A methionine, large and greasy for a surface residue, lies on a helix of the target, a bacterial response regulator. Beside it, a leucine and an isoleucine continue a hydrophobic strip with charged residues along its edges. The binder was a helical miniprotein of 74 residues. All structures and binding outcomes described here came from computation, and none was measured.

Target sequence: MKKILIAEDDPMLADIYSRKFEIGGFEVILASTGLEAVNKARETKPDVILLDLVLPEIDGFEALKQIREDKNLDKTKIIISSNLSQEDERQRAEDLGANGFITKANFTPQEMIEKVQEALLDN

Starting binder sequence: SNLSPEERREVEEAIDRVLDILYVIIMKMRRVKFLLDKARAAGSGEAERYEREYERLLRQYQFYVRLWKRLLAQ

Folding the sequences together gives this model.
Amino acid sequence: MKKILIAEDDPMLADIYSRKFEIGGFEVILASTGLEAVNKARETKPDVILLDLVLPEIDGFEALKQIREDKNLDKTKIIISSNLSQEDERQRAEDLGANGFITKANFTPQEMIEKVQEALLDN
Amino acid sequence: SNLSPEERREVEEAIDRVLDILYVIIMKMRRVKFLLDKARAAGSGEAERYEREYERLLRQYQFYVRLWKRLLAQ
């Protein structure tokens, strides 16, 4: 069973993502802040992280940076999630080591699961 | 649980559909809220239309949240 860490501070969206990914066959771990995301990534070593850019404490870019600095998480896939797609945000995520970038409004939850599964198949 | 494997599968499929509906409603509510805030700032008469649409979406949201909770209790 693949393990996903979902870093999302909106409790309604976190509940929806959690249930959808559980139905999709994932063990789900939730974080509601950027710092909690980093800590839980280190503790649980998930297969994939769905990481929102707008998070309390530290934002998603800073969380991405800290996770990529941890050698024990080198193989963890990280997909940045954003409300609005801007090319500079996508490029910055890629430069910091993200494996993918999703604009929430452009994808159904099922399409997001498919994007996550695609990222897990890439080496 | 009193559900057969087939009935459990049907409940899980219903939950899956309800979550898709809720996601769409949430995305629409966010868009309408953005437009409402913009219209209010501009003093636009459109604000009343966006307010009514937001309230309609909120009622739909509340209905499907209750349905989701009932399905989870199966």

At the start, the binder's first helix laid L19, Y23, I26 and M27 along the strip formed by target M12, L13 and I16. Binder D16 and D20 formed salt bridges with target K20, and binder R30 formed one with target D10. From the second helix, Y61 rested on target M12 and W68 on target D15. Each variant was built on the parent sequence, meaning the best design up to that point, and compared with it. All swaps were in the binder.

## Variant 1: E12→S and Y23→D

Together, E12→S and Y23→D gave a large predicted loss, and the parent sequence was kept. Binder E12 had only grazed target R19, whereas Y23 had lain against target L13, Y17 and P109 and hydrogen-bonded to the backbone of K104. The variant could not be placed reliably on the target. Putting a short, charged side chain in a largely hydrophobic spot was the likelier cause, though the swaps were not separated.

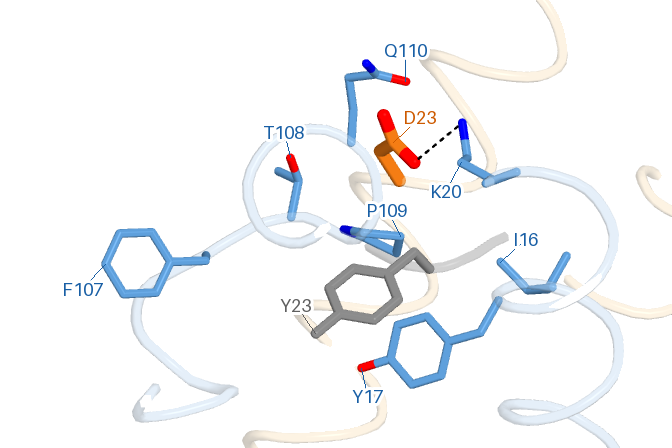
Y23→D near target I16, Y17 and P109, with the old side chain in gray, the new one in orange and target residues in blue. Throughout, dashed lines are the polar contacts of just the one model drawn; the description keeps to bonds found in a majority of the models.

## Variant 2: I15→W and Y23→L

Predicted affinity was much lower with I15→W and Y23→L, so neither was kept. Binder I15 had been at the fringe, brushing target R19. Leucine kept position 23 hydrophobic but had no ring and no side-chain hydrogen bonding. With no dependable model of the complex, that change could not be distinguished from the added bulk of tryptophan.

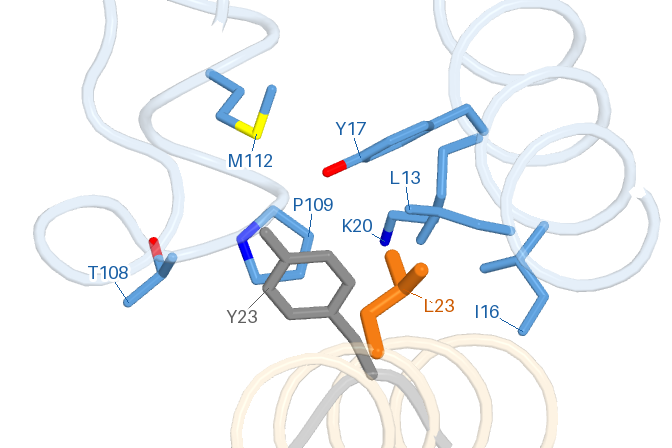
Y23→L among target L13, I16, Y17 and P109.

## Variant 3: Y23→L and W68→H

The pairing of Y23→L with W68→H was expected to hurt badly and was dropped. It removed both the tyrosine near target Y17 and the tryptophan on target D15, and no clear binding arrangement emerged. Leucine had now appeared in two heavy predicted losses, suggesting that hydrophobicity alone was not enough at binder position 23.

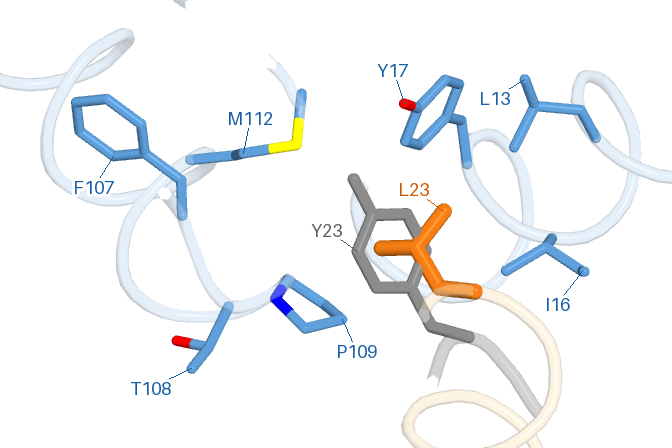
Y23→L beside target L13, Y17 and P109.

## Variant 4: D20→E

D20→E left predicted affinity about level, and the parent sequence stood. Glutamate, one carbon longer, preserved the salt bridge to target K20. Elsewhere, binder M27 picked up target K104 and A105, and R30 paired with target E8, while L19 slipped off K20. The flexible lysine apparently accommodated either acid.

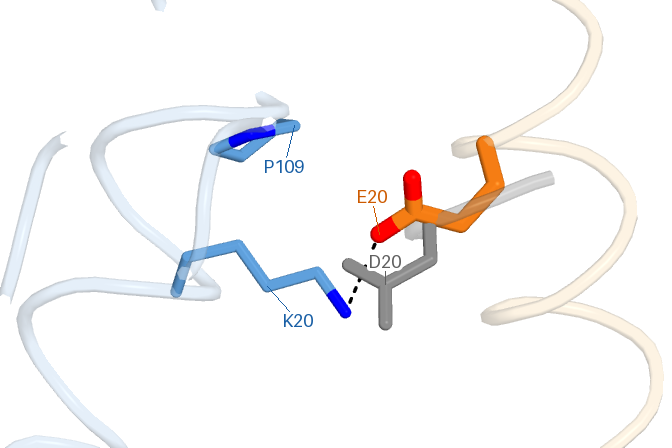
D20→E with target K20 and P109.

## Variant 5: Y23→N

On its own, Y23→N had a negative predicted effect and was not retained. Asparagine still touched target P109 but gave up the tyrosine's contacts with L13 and Y17 and its hydrogen bond to the K104 backbone. A small amide probably filled too little of this space.

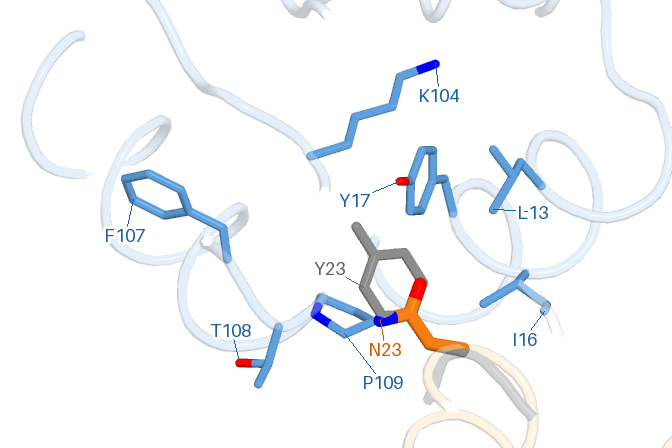
Y23→N near target L13, Y17, K104 and P109.

## Variant 6: D20→I and Y23→F

A large predicted loss followed D20→I with Y23→F, leaving the parent sequence in place. Isoleucine could not form the salt bridge with target K20, and phenylalanine lacked the hydroxyl that could bond to the target's K104 backbone. No trustworthy complex was obtained. Either missing polar group, or both, could have been responsible.

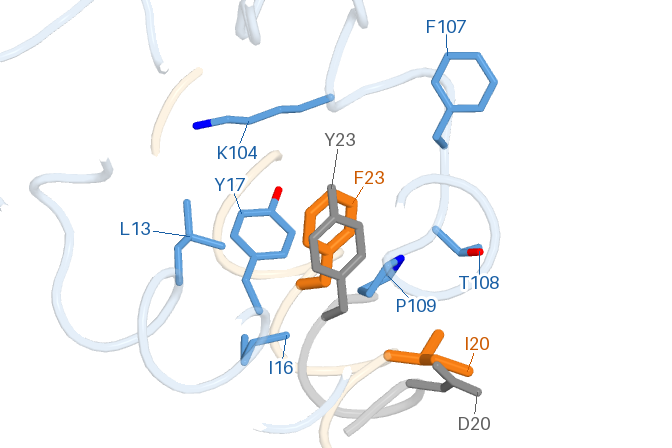
Y23→F and D20→I, with target I16, Y17, K104 and P109 nearby.

## Variant 7: L19→P and W68→Y

Combining L19→P with W68→Y made little predicted difference, and neither was carried forward. Proline kept the leucine's contact with target I16 but not those with R19 and K20, and binder D16 lost its salt bridge. Meanwhile, Y68 hydrogen-bonded to target D15, binder F34 reached target L84, and M27 met target K104 and A105. Proline usually strains a helix, so the level result may have hidden opposing effects.

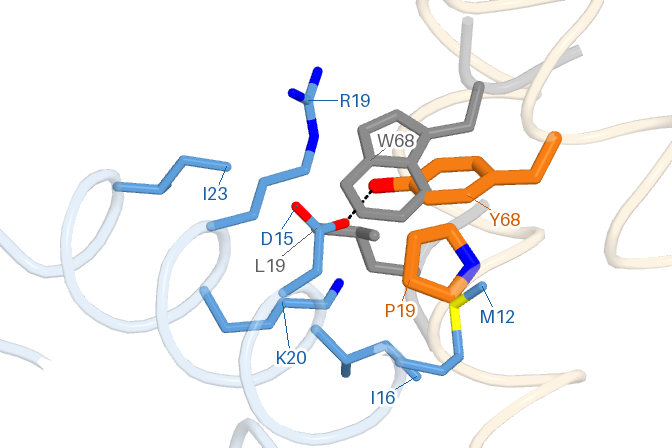
L19→P and W68→Y along target M12, D15, I16 and R19.

## Variant 8: E12→D and W68→F

E12→D with W68→F produced a predicted gain, and this became the parent sequence. Binder D12 had no lasting contact with the target. F68 lay against target M12 and R19, where tryptophan had rested on D15. Binder L22 also met M12, and Y23 added target I16 and T108, although L19 left K20. The smaller ring may have seated the binder better on the hydrophobic strip, but its share of the gain was not isolated.

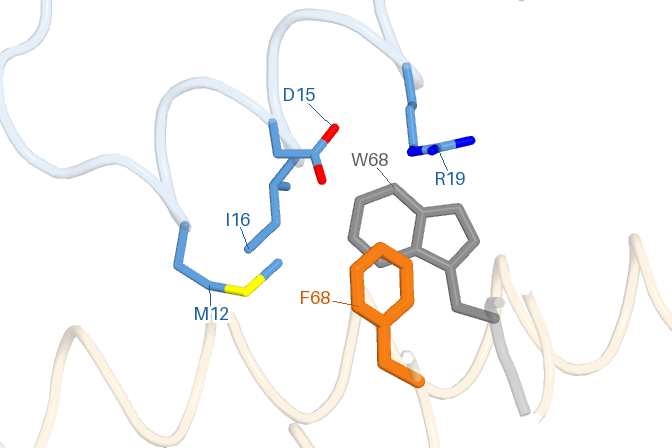
W68→F next to target M12, D15, I16 and R19.

## Variant 9: L22→M

L22→M was expected to reduce affinity, so leucine stayed. The methionine contacted target I16 instead of M12, and its neighbours rearranged. Binder L19 traded I16 for K20, I26 gained I16, and R30 gained L13, while Y23 lost T108 and a hydrogen bond it had been making to target Y17. The longer, more flexible chain seemed to disturb a fit that branched leucine had supported.

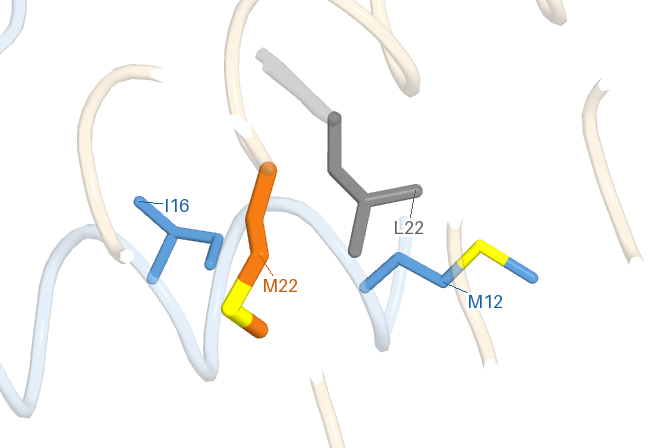
L22→M beside target M12 and I16.

## Variant 10: R30→N

Predicted affinity was higher with R30→N, which joined the parent sequence. Arginine had formed salt bridges with target E8 and D10 and a hydrogen bond with N83, but it had also sat close to the positive charge of target K104. Asparagine only brushed N83, and binder Y23 lost T108. Relief of the repulsion from K104, or a lower cost of burying charge, may have outweighed the lost bridges.

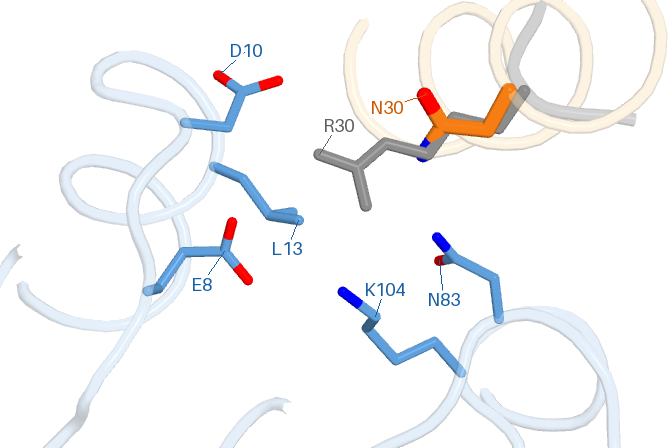
R30→N among target E8, D10, N83 and K104.

## Variant 11: Q74→L

The predicted effect of Q74→L was neutral, and the swap was set aside. Neither side chain, at the binder's C-terminus, made lasting contact with the target. Binder Y23 regained target T108, evidently to little effect.

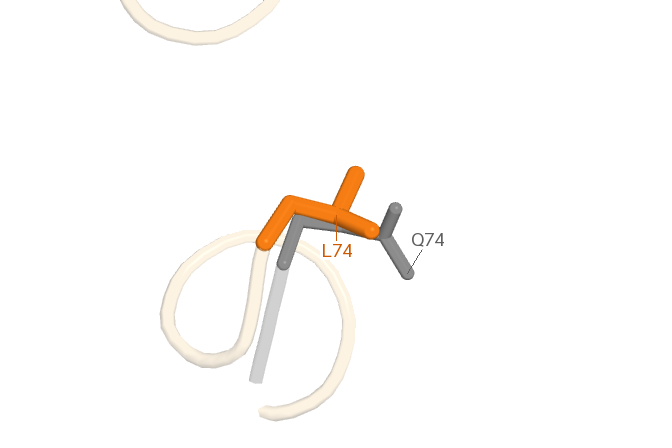
Q74→L, with no target residue close enough to be drawn.

## Variant 12: D20→Y

With D20→Y, predicted affinity was far lower, and the aspartate was retained. Tyrosine leaned on target T108 in place of the salt bridge to K20. Binder Y23 also touched T108 but lost its hydrogen bond to target Y17, and N30 moved against target N83. The added packing apparently could not make up for the lost polar interactions.

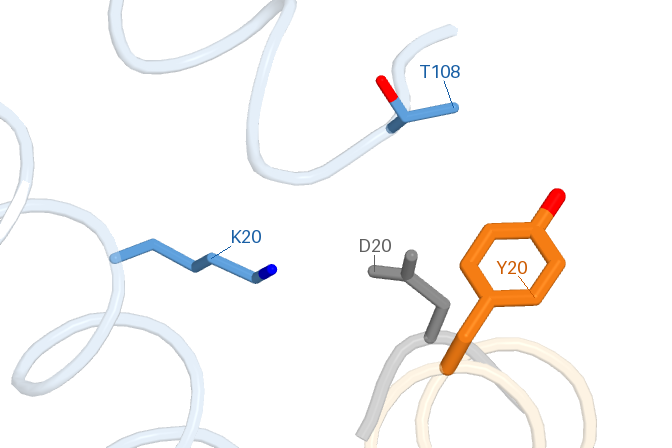
D20→Y with target K20 and T108.

## Variant 13: I15→R and N30→G

I15→R and N30→G were together expected to hurt severely, and both were discarded. The original side chains had only skimmed target R19 and N83, respectively, and the variant gave no reliable complex, so contacts did not explain the result. Arginine may have repelled R19, or glycine may have loosened the binder's helix.

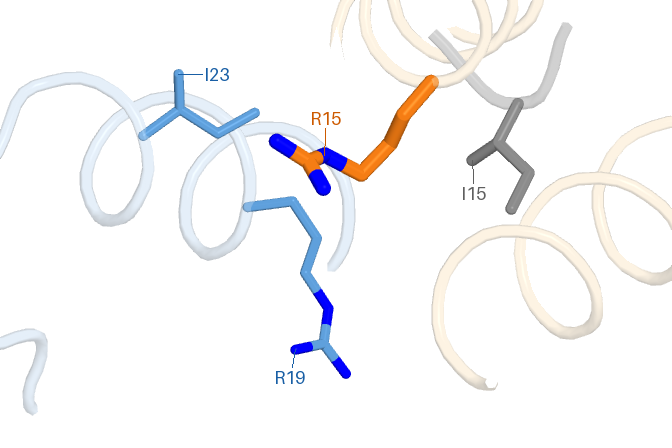
I15→R near target R19 and I23.

## Variant 14: D20→S

D20→S brought a predicted loss and left the parent sequence unchanged. Serine made only faint contact with target K20, where aspartate had formed a salt bridge. With no other contact changing, this was the cleanest sign that negative charge mattered here.

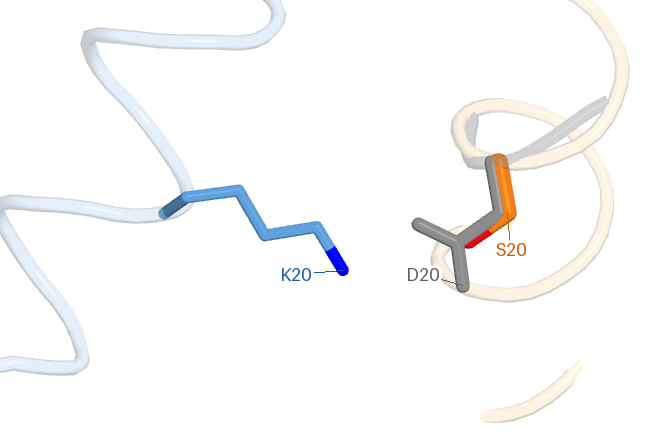
D20→S opposite target K20.

## Variant 15: F34→Y and F68→Y

The swaps F34→Y and F68→Y were expected to enhance affinity, and both entered the parent sequence. As before, the ring at binder position 34 lay on target L84 and the ring at 68 on target M12. The contacts therefore did not account for the gain or assign it to either swap. The hydroxyls may have suited these edge positions, and Y68 had been able to reach target D15 in variant 7.

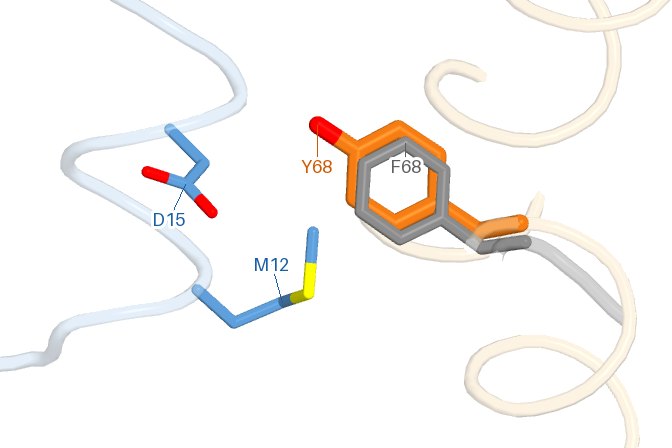
F68→Y beside target M12 and D15.

## Variant 16: Y23→H

Y23→H had a positive predicted effect and was adopted. Histidine kept the tyrosine's packing against target I16, Y17 and P109 and its hydrogen bond to Y17. It gave up L13, T108 and the bond to the K104 backbone, which was evidently dispensable. A compact ring that could still hydrogen-bond may have fitted more comfortably, although the contacts alone did not show why.

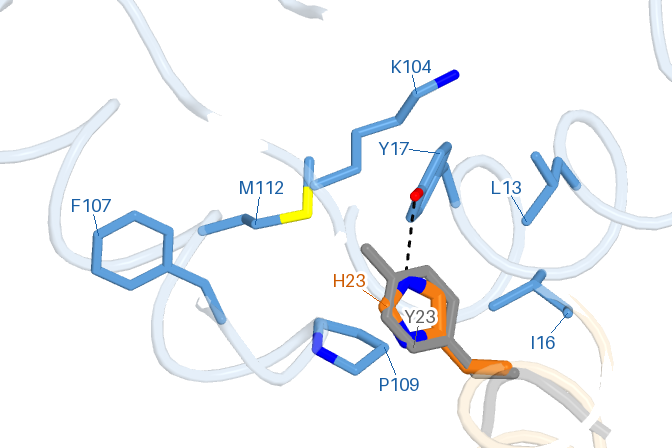
Y23→H among target L13, I16, Y17 and P109.

## The resulting design

Variant 16 was the best design overall, with a confidently modelled interface and much higher predicted affinity than the start. It carried E12→D, Y23→H, R30→N, F34→Y and W68→Y. In its model, binder N30 hydrogen-bonded to target N83, and Y68 to target D15.

Final binder sequence: SNLSPEERREVDEAIDRVLDILHVIIMKMNRVKYLLDKARAAGSGEAERYEREYERLLRQYQFYVRLYKRLLAQ

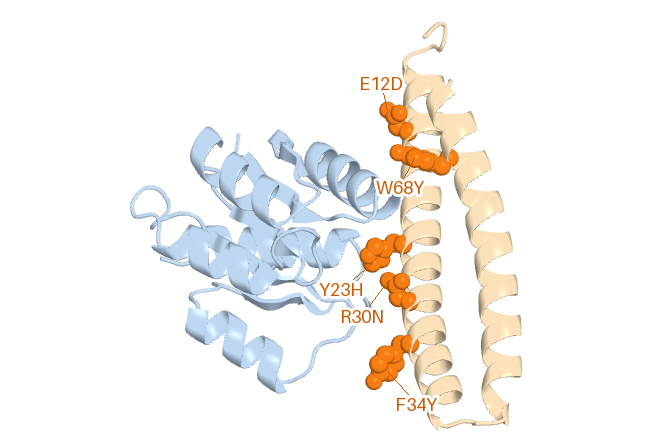
The final complex, with the target in pale blue, the binder in pale orange and side chains that differ from the start as orange spheres.

## What the target wants

The predictions favored hydrophobic cover for target M12, L13 and I16, supplied by binder L19, L22, I26, M27 and Y61, with leucine preferred to methionine at 22. At binder position 23, against target Y17 and P109, they favored a ring able to hydrogen-bond, with histidine ahead of tyrosine. Target K20 was best met by acids: binder D16, and aspartate or glutamate at 20. Near target N83 and K104, neutral asparagine at binder position 30 was preferred to arginine. Tyrosines at 34 and 68, adopted as a pair, covered target L84 and M12.

The clearest things to avoid, by these predictions, were an uncharged side chain at binder position 20 and a small amide at 23. Aspartate, leucine or phenylalanine at 23, tryptophan or arginine at 15, and glycine at 30 appeared only in double swaps with large predicted losses, so they remained suspect without being individually implicated.